Shaping a minibinder against holo-[acyl-carrier-protein] synthase

This site on holo-[acyl-carrier-protein] synthase asks a binder to cover hydrophobic side chains spread across several strands while accommodating the charged and polar groups among them. The binder here has 63 residues and two helices. All structures, and all judgments of stronger, weaker or unchanged binding, are computed rather than measured.

Target sequence: MSIIGIGCDIIDLNRLNNVFKKFGKKFLKKILSKNELNEFLKTKNKINFIGKRFVIKEAASKSIGTGFQNGINFKSFELSHDKYGKPNIIFLKKAKKIFNKLKIKYVHVSITDEKKYIFAVIIIER

Starting binder: MFIFVDLDDVDEVLEYDKKLFFKLFKKFFKKNKKGDEEDEKSFKKIYKNFIEFVKKILKRYSN

Each variant is built on the best design so far, the parent sequence, and its swaps are kept only if it becomes the new parent. Residues belong to the binder unless labelled as the target's.

The first variant is F28W+L58F. F28 rests on target I10, D12 and Y117, while L58 grazes target I3. Predicted affinity is essentially unchanged. The binder shifts, putting W28 on target C8 and F119 and F58 on target I3, apparently trading one packing arrangement for a comparable one.

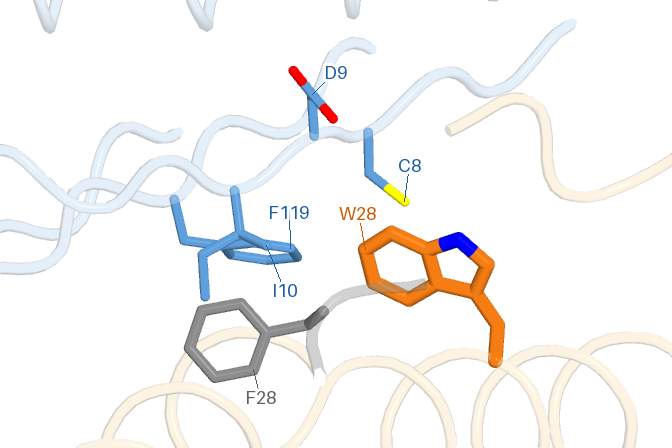
F28W near target C8, I10 and F119, with the old binder overlaid on the new pose (old side chain gray, new orange, target blue). Each close-up shows one of several predicted models, with close polar atoms joined by dashes; some don't hold up in repeat predictions, and the text doesn't count them.

In F29Y+S42N, F29 has no stable partner, and S42 lies against target E114 and Y117. Predicted affinity is lower. No reliable pose emerges, so contacts cannot explain the loss.

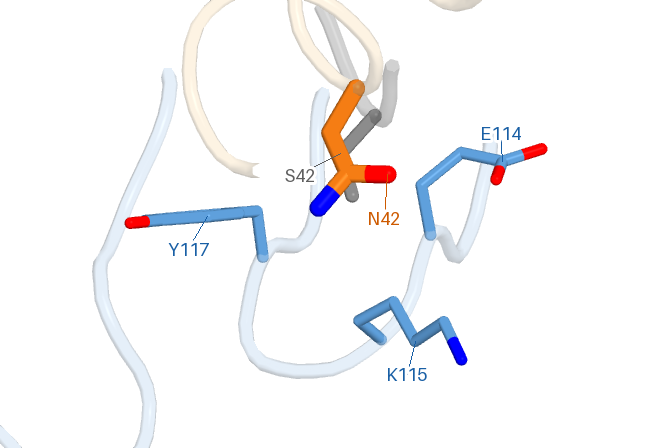
S42N beside target E114, K115 and Y117.

F2T+I46V+F53M+Y61K spans the interface. F2 touches target I64 and G65, I46 target E114 and F119, F53 target H108 to S110, V121 and I123, and Y61 the target's N-terminus and E125. The variant has lower predicted affinity. Its placement is uncertain, though shedding so much nonpolar surface is a plausible cause.

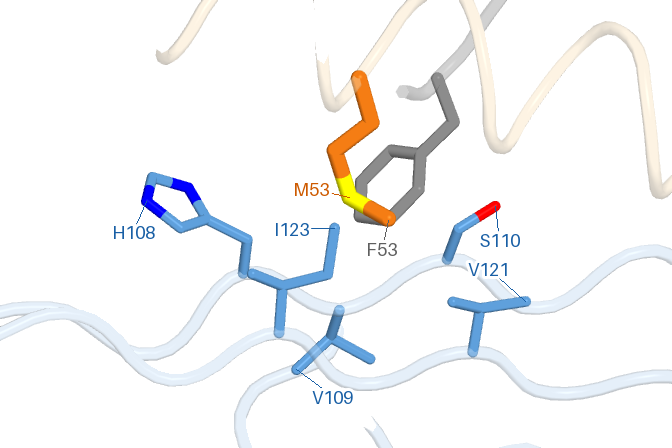
F53M among target H108, S110, V121 and I123.

Next comes L20Q+K27R+K31E+S42A. L20 brushes target C8, neither lysine has a steady contact, and S42 meets target E114 and Y117. Predicted affinity is higher, making this the parent sequence. A42 sits on target Y117, while the other new residues lack steady partners. F25 gains target I10 and F119, and N32 hydrogen-bonds to target R15, though F43 loses its packing. Alanine may stabilize the second helix, but its contribution is not isolated.

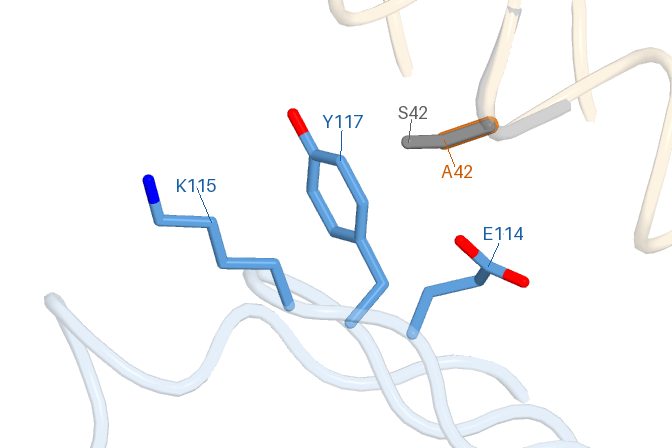
S42A beside target E114, K115 and Y117.

I3F+I46V changes the isoleucines that touch target I6 and target E114 and F119, respectively. Predicted affinity comes out lower, with no dependable pose. Both variants containing I46V have lost ground, but neither tests it alone.

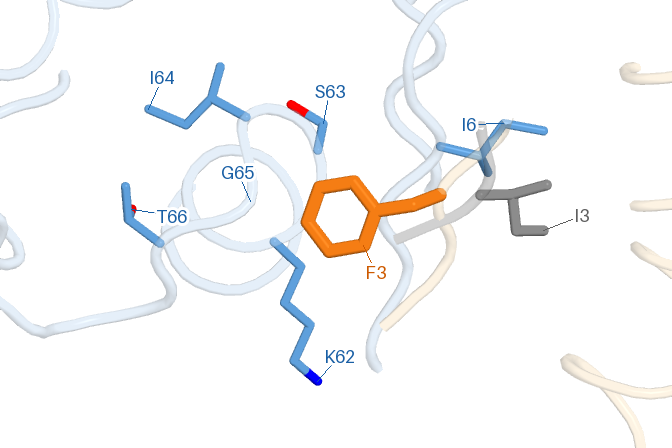
I3F near target I6, I64 and G65.

F2Y+I3V+K45R+F53W alters the loop residues on target I6, I64 and G65, the salt bridge from K45 to target E114, and the F53 ring over target V121 and I123. The result is lower predicted affinity. The binder cannot be placed reliably, so crowding by tryptophan is only a guess.

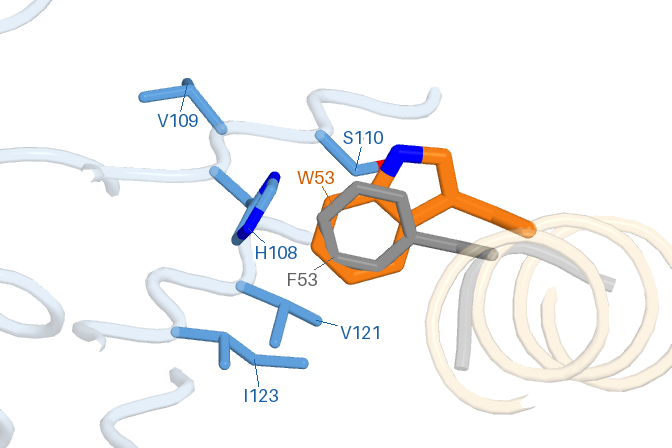
F53W among target H108, S110, V121 and I123.

In F28Y+N32I+F50W+Y61L, F28 covers target I10 and Y117, and F50 target F119 and V121. N32 hydrogen-bonds to target R15, and Y61 to target S2 and E125. Predicted affinity is lower, and the pose is unresolved. Isoleucine and leucine cannot make those side-chain hydrogen bonds, which may contribute.

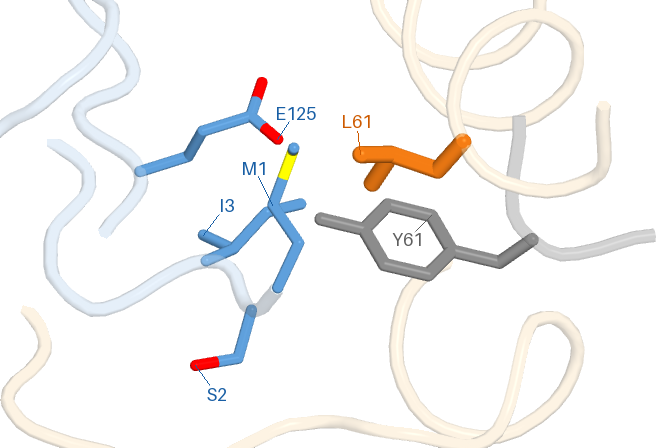
Y61L near target M1, S2, I3 and E125.

V10P+D17S changes the first helix, where V10 has no regular partner and D17 skims target I6. Predicted affinity is higher, and both swaps enter the parent sequence. Their contacts stay as they were, while F28 picks up target D12. The contacts explain little, though proline might adjust the local backbone.

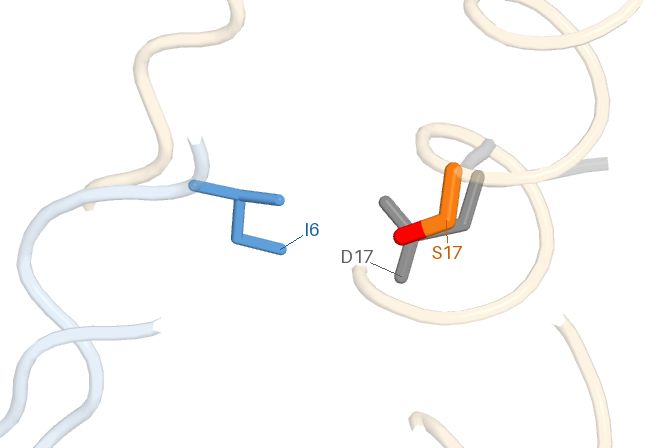
D17S near target I6.

N32Y+F50E+R60W+Y61R involves N32 on target R15, F50 on target F119 and V121, and both R60 and Y61 on target E125. This set gives lower predicted affinity. Y32 only grazes target Y117, and W60 and R61 disengage. E50 hydrogen-bonds to target S110 and T112, which probably cannot repay the lost interactions and the cost of placing a charge against hydrophobic residues.

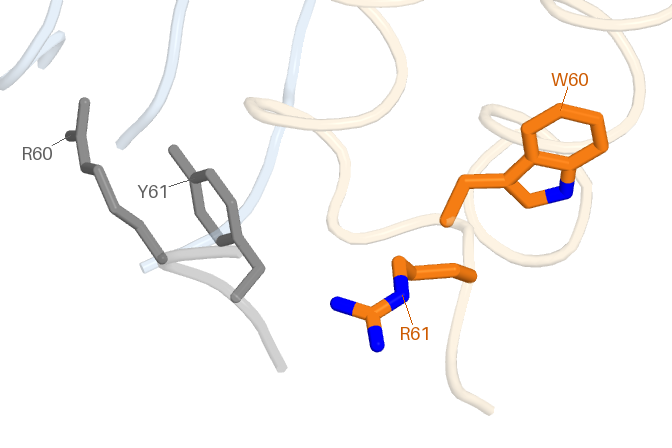
Y61R and R60W, with the old binder overlaid on the new pose.

In F28W+D39Q+A42G+I57L, the first three positions all touch target Y117, D39 also pairs with target K116, and I57 lies on target H108 and I123. Predicted affinity ends up lower. W28 and L57 keep most of the packing, but Q39 loses the salt bridge and G42 scarcely reaches the target. Those losses, with glycine's flexibility, may be responsible.

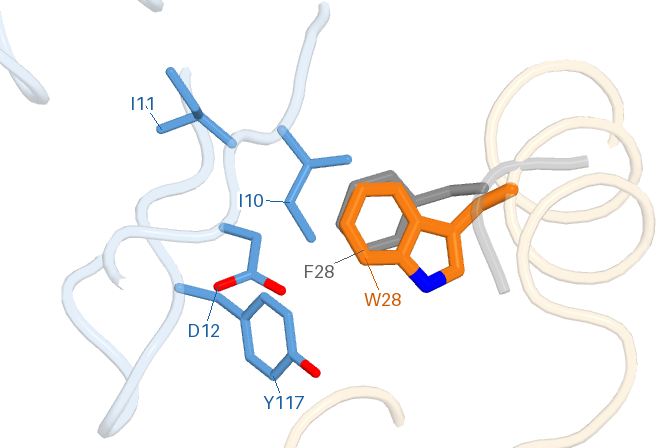
F28W against target I10, I11, D12 and Y117.

L24V+F28M+I51L+S62L follows. L24 lightly touches target C8, D9 and F119, F28 covers target I10, D12 and Y117, and the other two lack steady contacts. With higher predicted affinity, this becomes the parent sequence. V24 settles onto target C8, D9 and I10, while M28 keeps the ring's partners and adds target I11. Smaller or more flexible side chains may fit this strand better, although L51 and L62 could help indirectly.

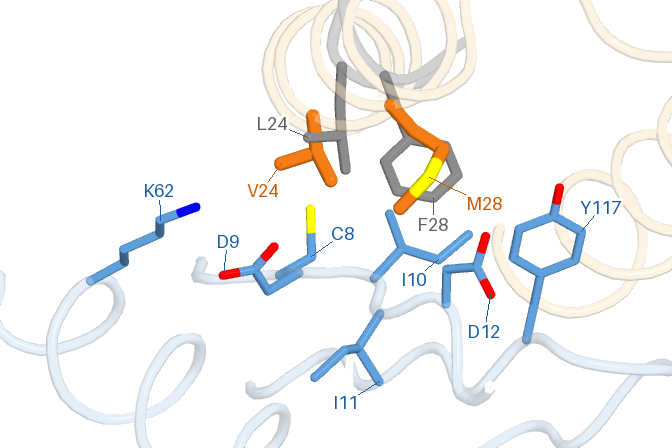
F28M and L24V along target C8 to D12 and Y117.

In F2L+L7W+V13W+A42E, F2 brushes target G65, L7 and V13 touch target I3, and A42 skims target E114, K115 and Y117. Predicted affinity holds about level. Both tryptophans reach target M1, and E42 hydrogen-bonds to the backbone of target K115 to Y117. Repulsion between E42 and target E114 may offset these gains.

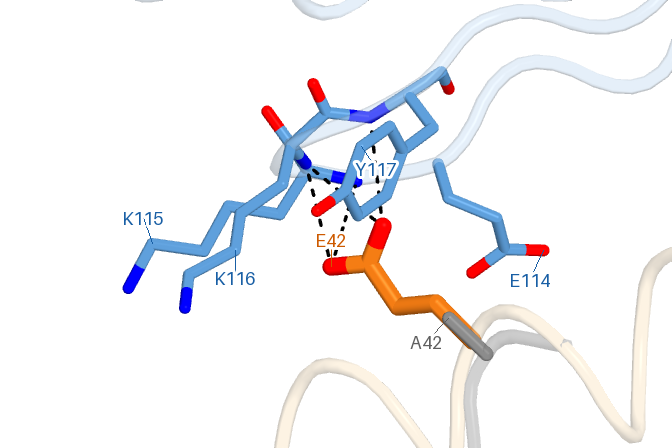
A42E beside target E114, K115, K116 and Y117.

F29K+F50G removes two rings, F29 with no stable partner and F50 on target F119 and V121. Predicted affinity is higher, and the parent sequence takes both swaps. G50 retains only a glancing contact, but F21 now reaches target C8 and V121, and N49 meets target T112. Removing bulk may let neighbours settle, or lysine may better suit a position outside the interface.

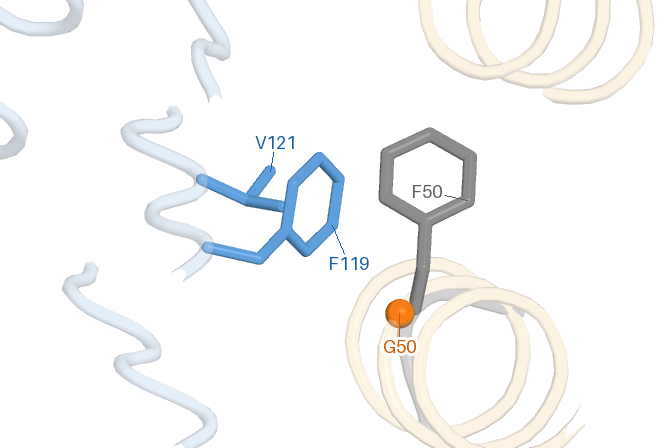
F50G opposite target F119 and V121.

In I3E+L7F+V24L+M28I, I3 contacts target I4, I64 and G65, L7 has no steady partner, and V24 and M28 share target I10. Predicted affinity is about the same. E3 largely lets go, F7 finds target I3 and I6, L24 stays on the strand, and I28 keeps methionine's partners. Gains and losses seem to balance.

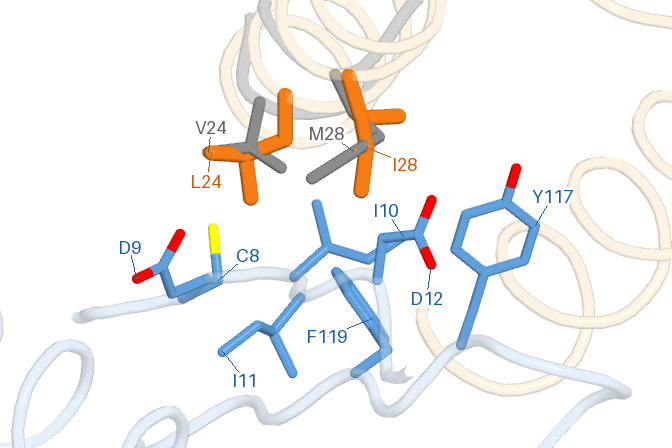
M28I and V24L near target C8 to D12, Y117 and F119.

V24F+I57T replaces the valine on target C8 and I10 and the isoleucine on target H108 and I123. Predicted affinity is far lower. F24 lies on target I10 and F119, while F25 loses target I10 and R27 its salt bridge to target D9. The ring may displace its neighbours, and T57, though keeping its partners, offers them less hydrophobic surface.

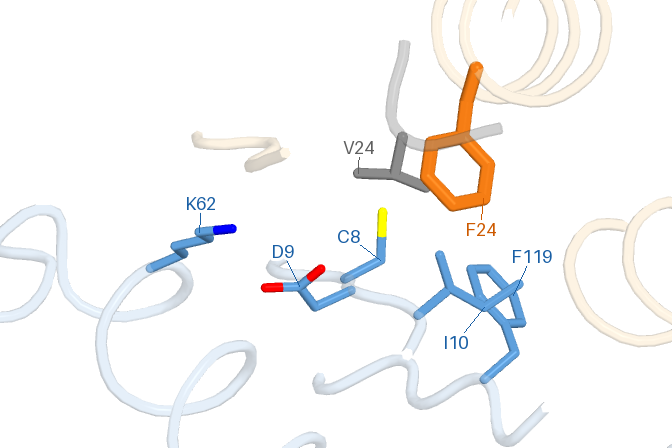
V24F near target C8, D9, I10 and F119.

E37D+R60K preserves both charges. E37 has no steady contact, and R60 pairs with target E125. Predicted affinity barely moves. K60 keeps the salt bridge, suggesting that either cation serves.

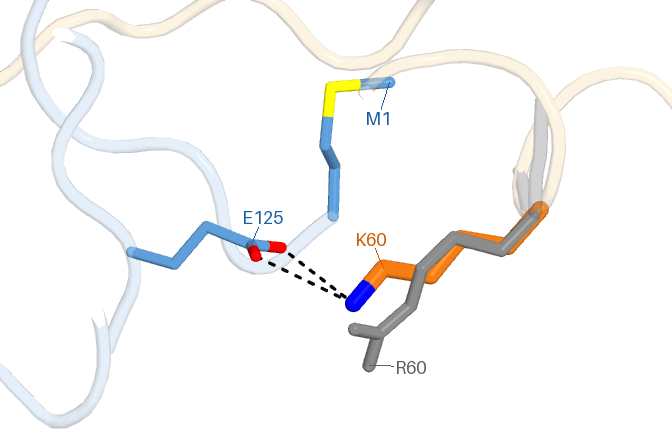
R60K near target M1 and E125.

The best design overall is the parent sequence established by F29K+F50G, with far higher predicted affinity than the start. It carries V10P+D17S+L20Q+L24V+K27R+F28M+F29K+K31E+S42A+F50G+I51L+S62L.

Final binder: MFIFVDLDDPDEVLEYSKKQFFKVFKRMKKENKKGDEEDEKAFKKIYKNGLEFVKKILKRYLN

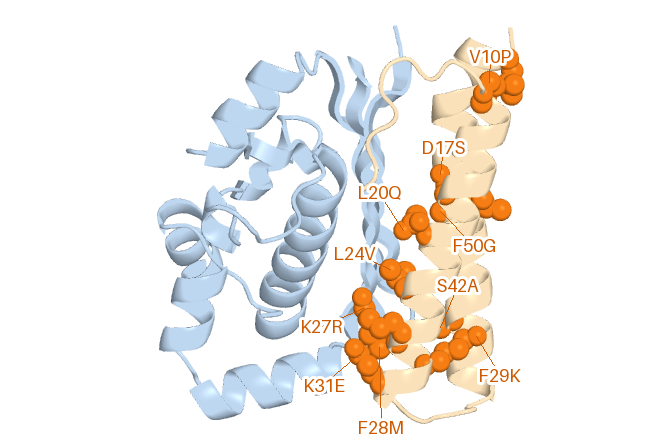
The final complex, with the target pale blue, the binder pale orange and the changed side chains as orange spheres.

The predictions favor a hydrophobic face of well-matched side chains. F21 and F25 cover target F119, medium-sized nonpolar residues at 24 and 28 follow the target strand from C8 to D12, and F53 and I57 cover target H108 and I123. F4 adds a backbone hydrogen bond to target I4, alanine suits position 42 beside target Y117, and position 50 needs no ring.

Around that face, they favor complementary polar groups: R27 for target D9, E31 for target R15, E38 for target K115, N32 and D39 for target Y117, and Y61 with a cation at 60 for target E125. They argue against an aromatic at 24 combined with a polar residue at 57, and against sets of swaps that disturb I46, F53 or Y61. Because every variant combines swaps, these preferences for individual positions remain inferences.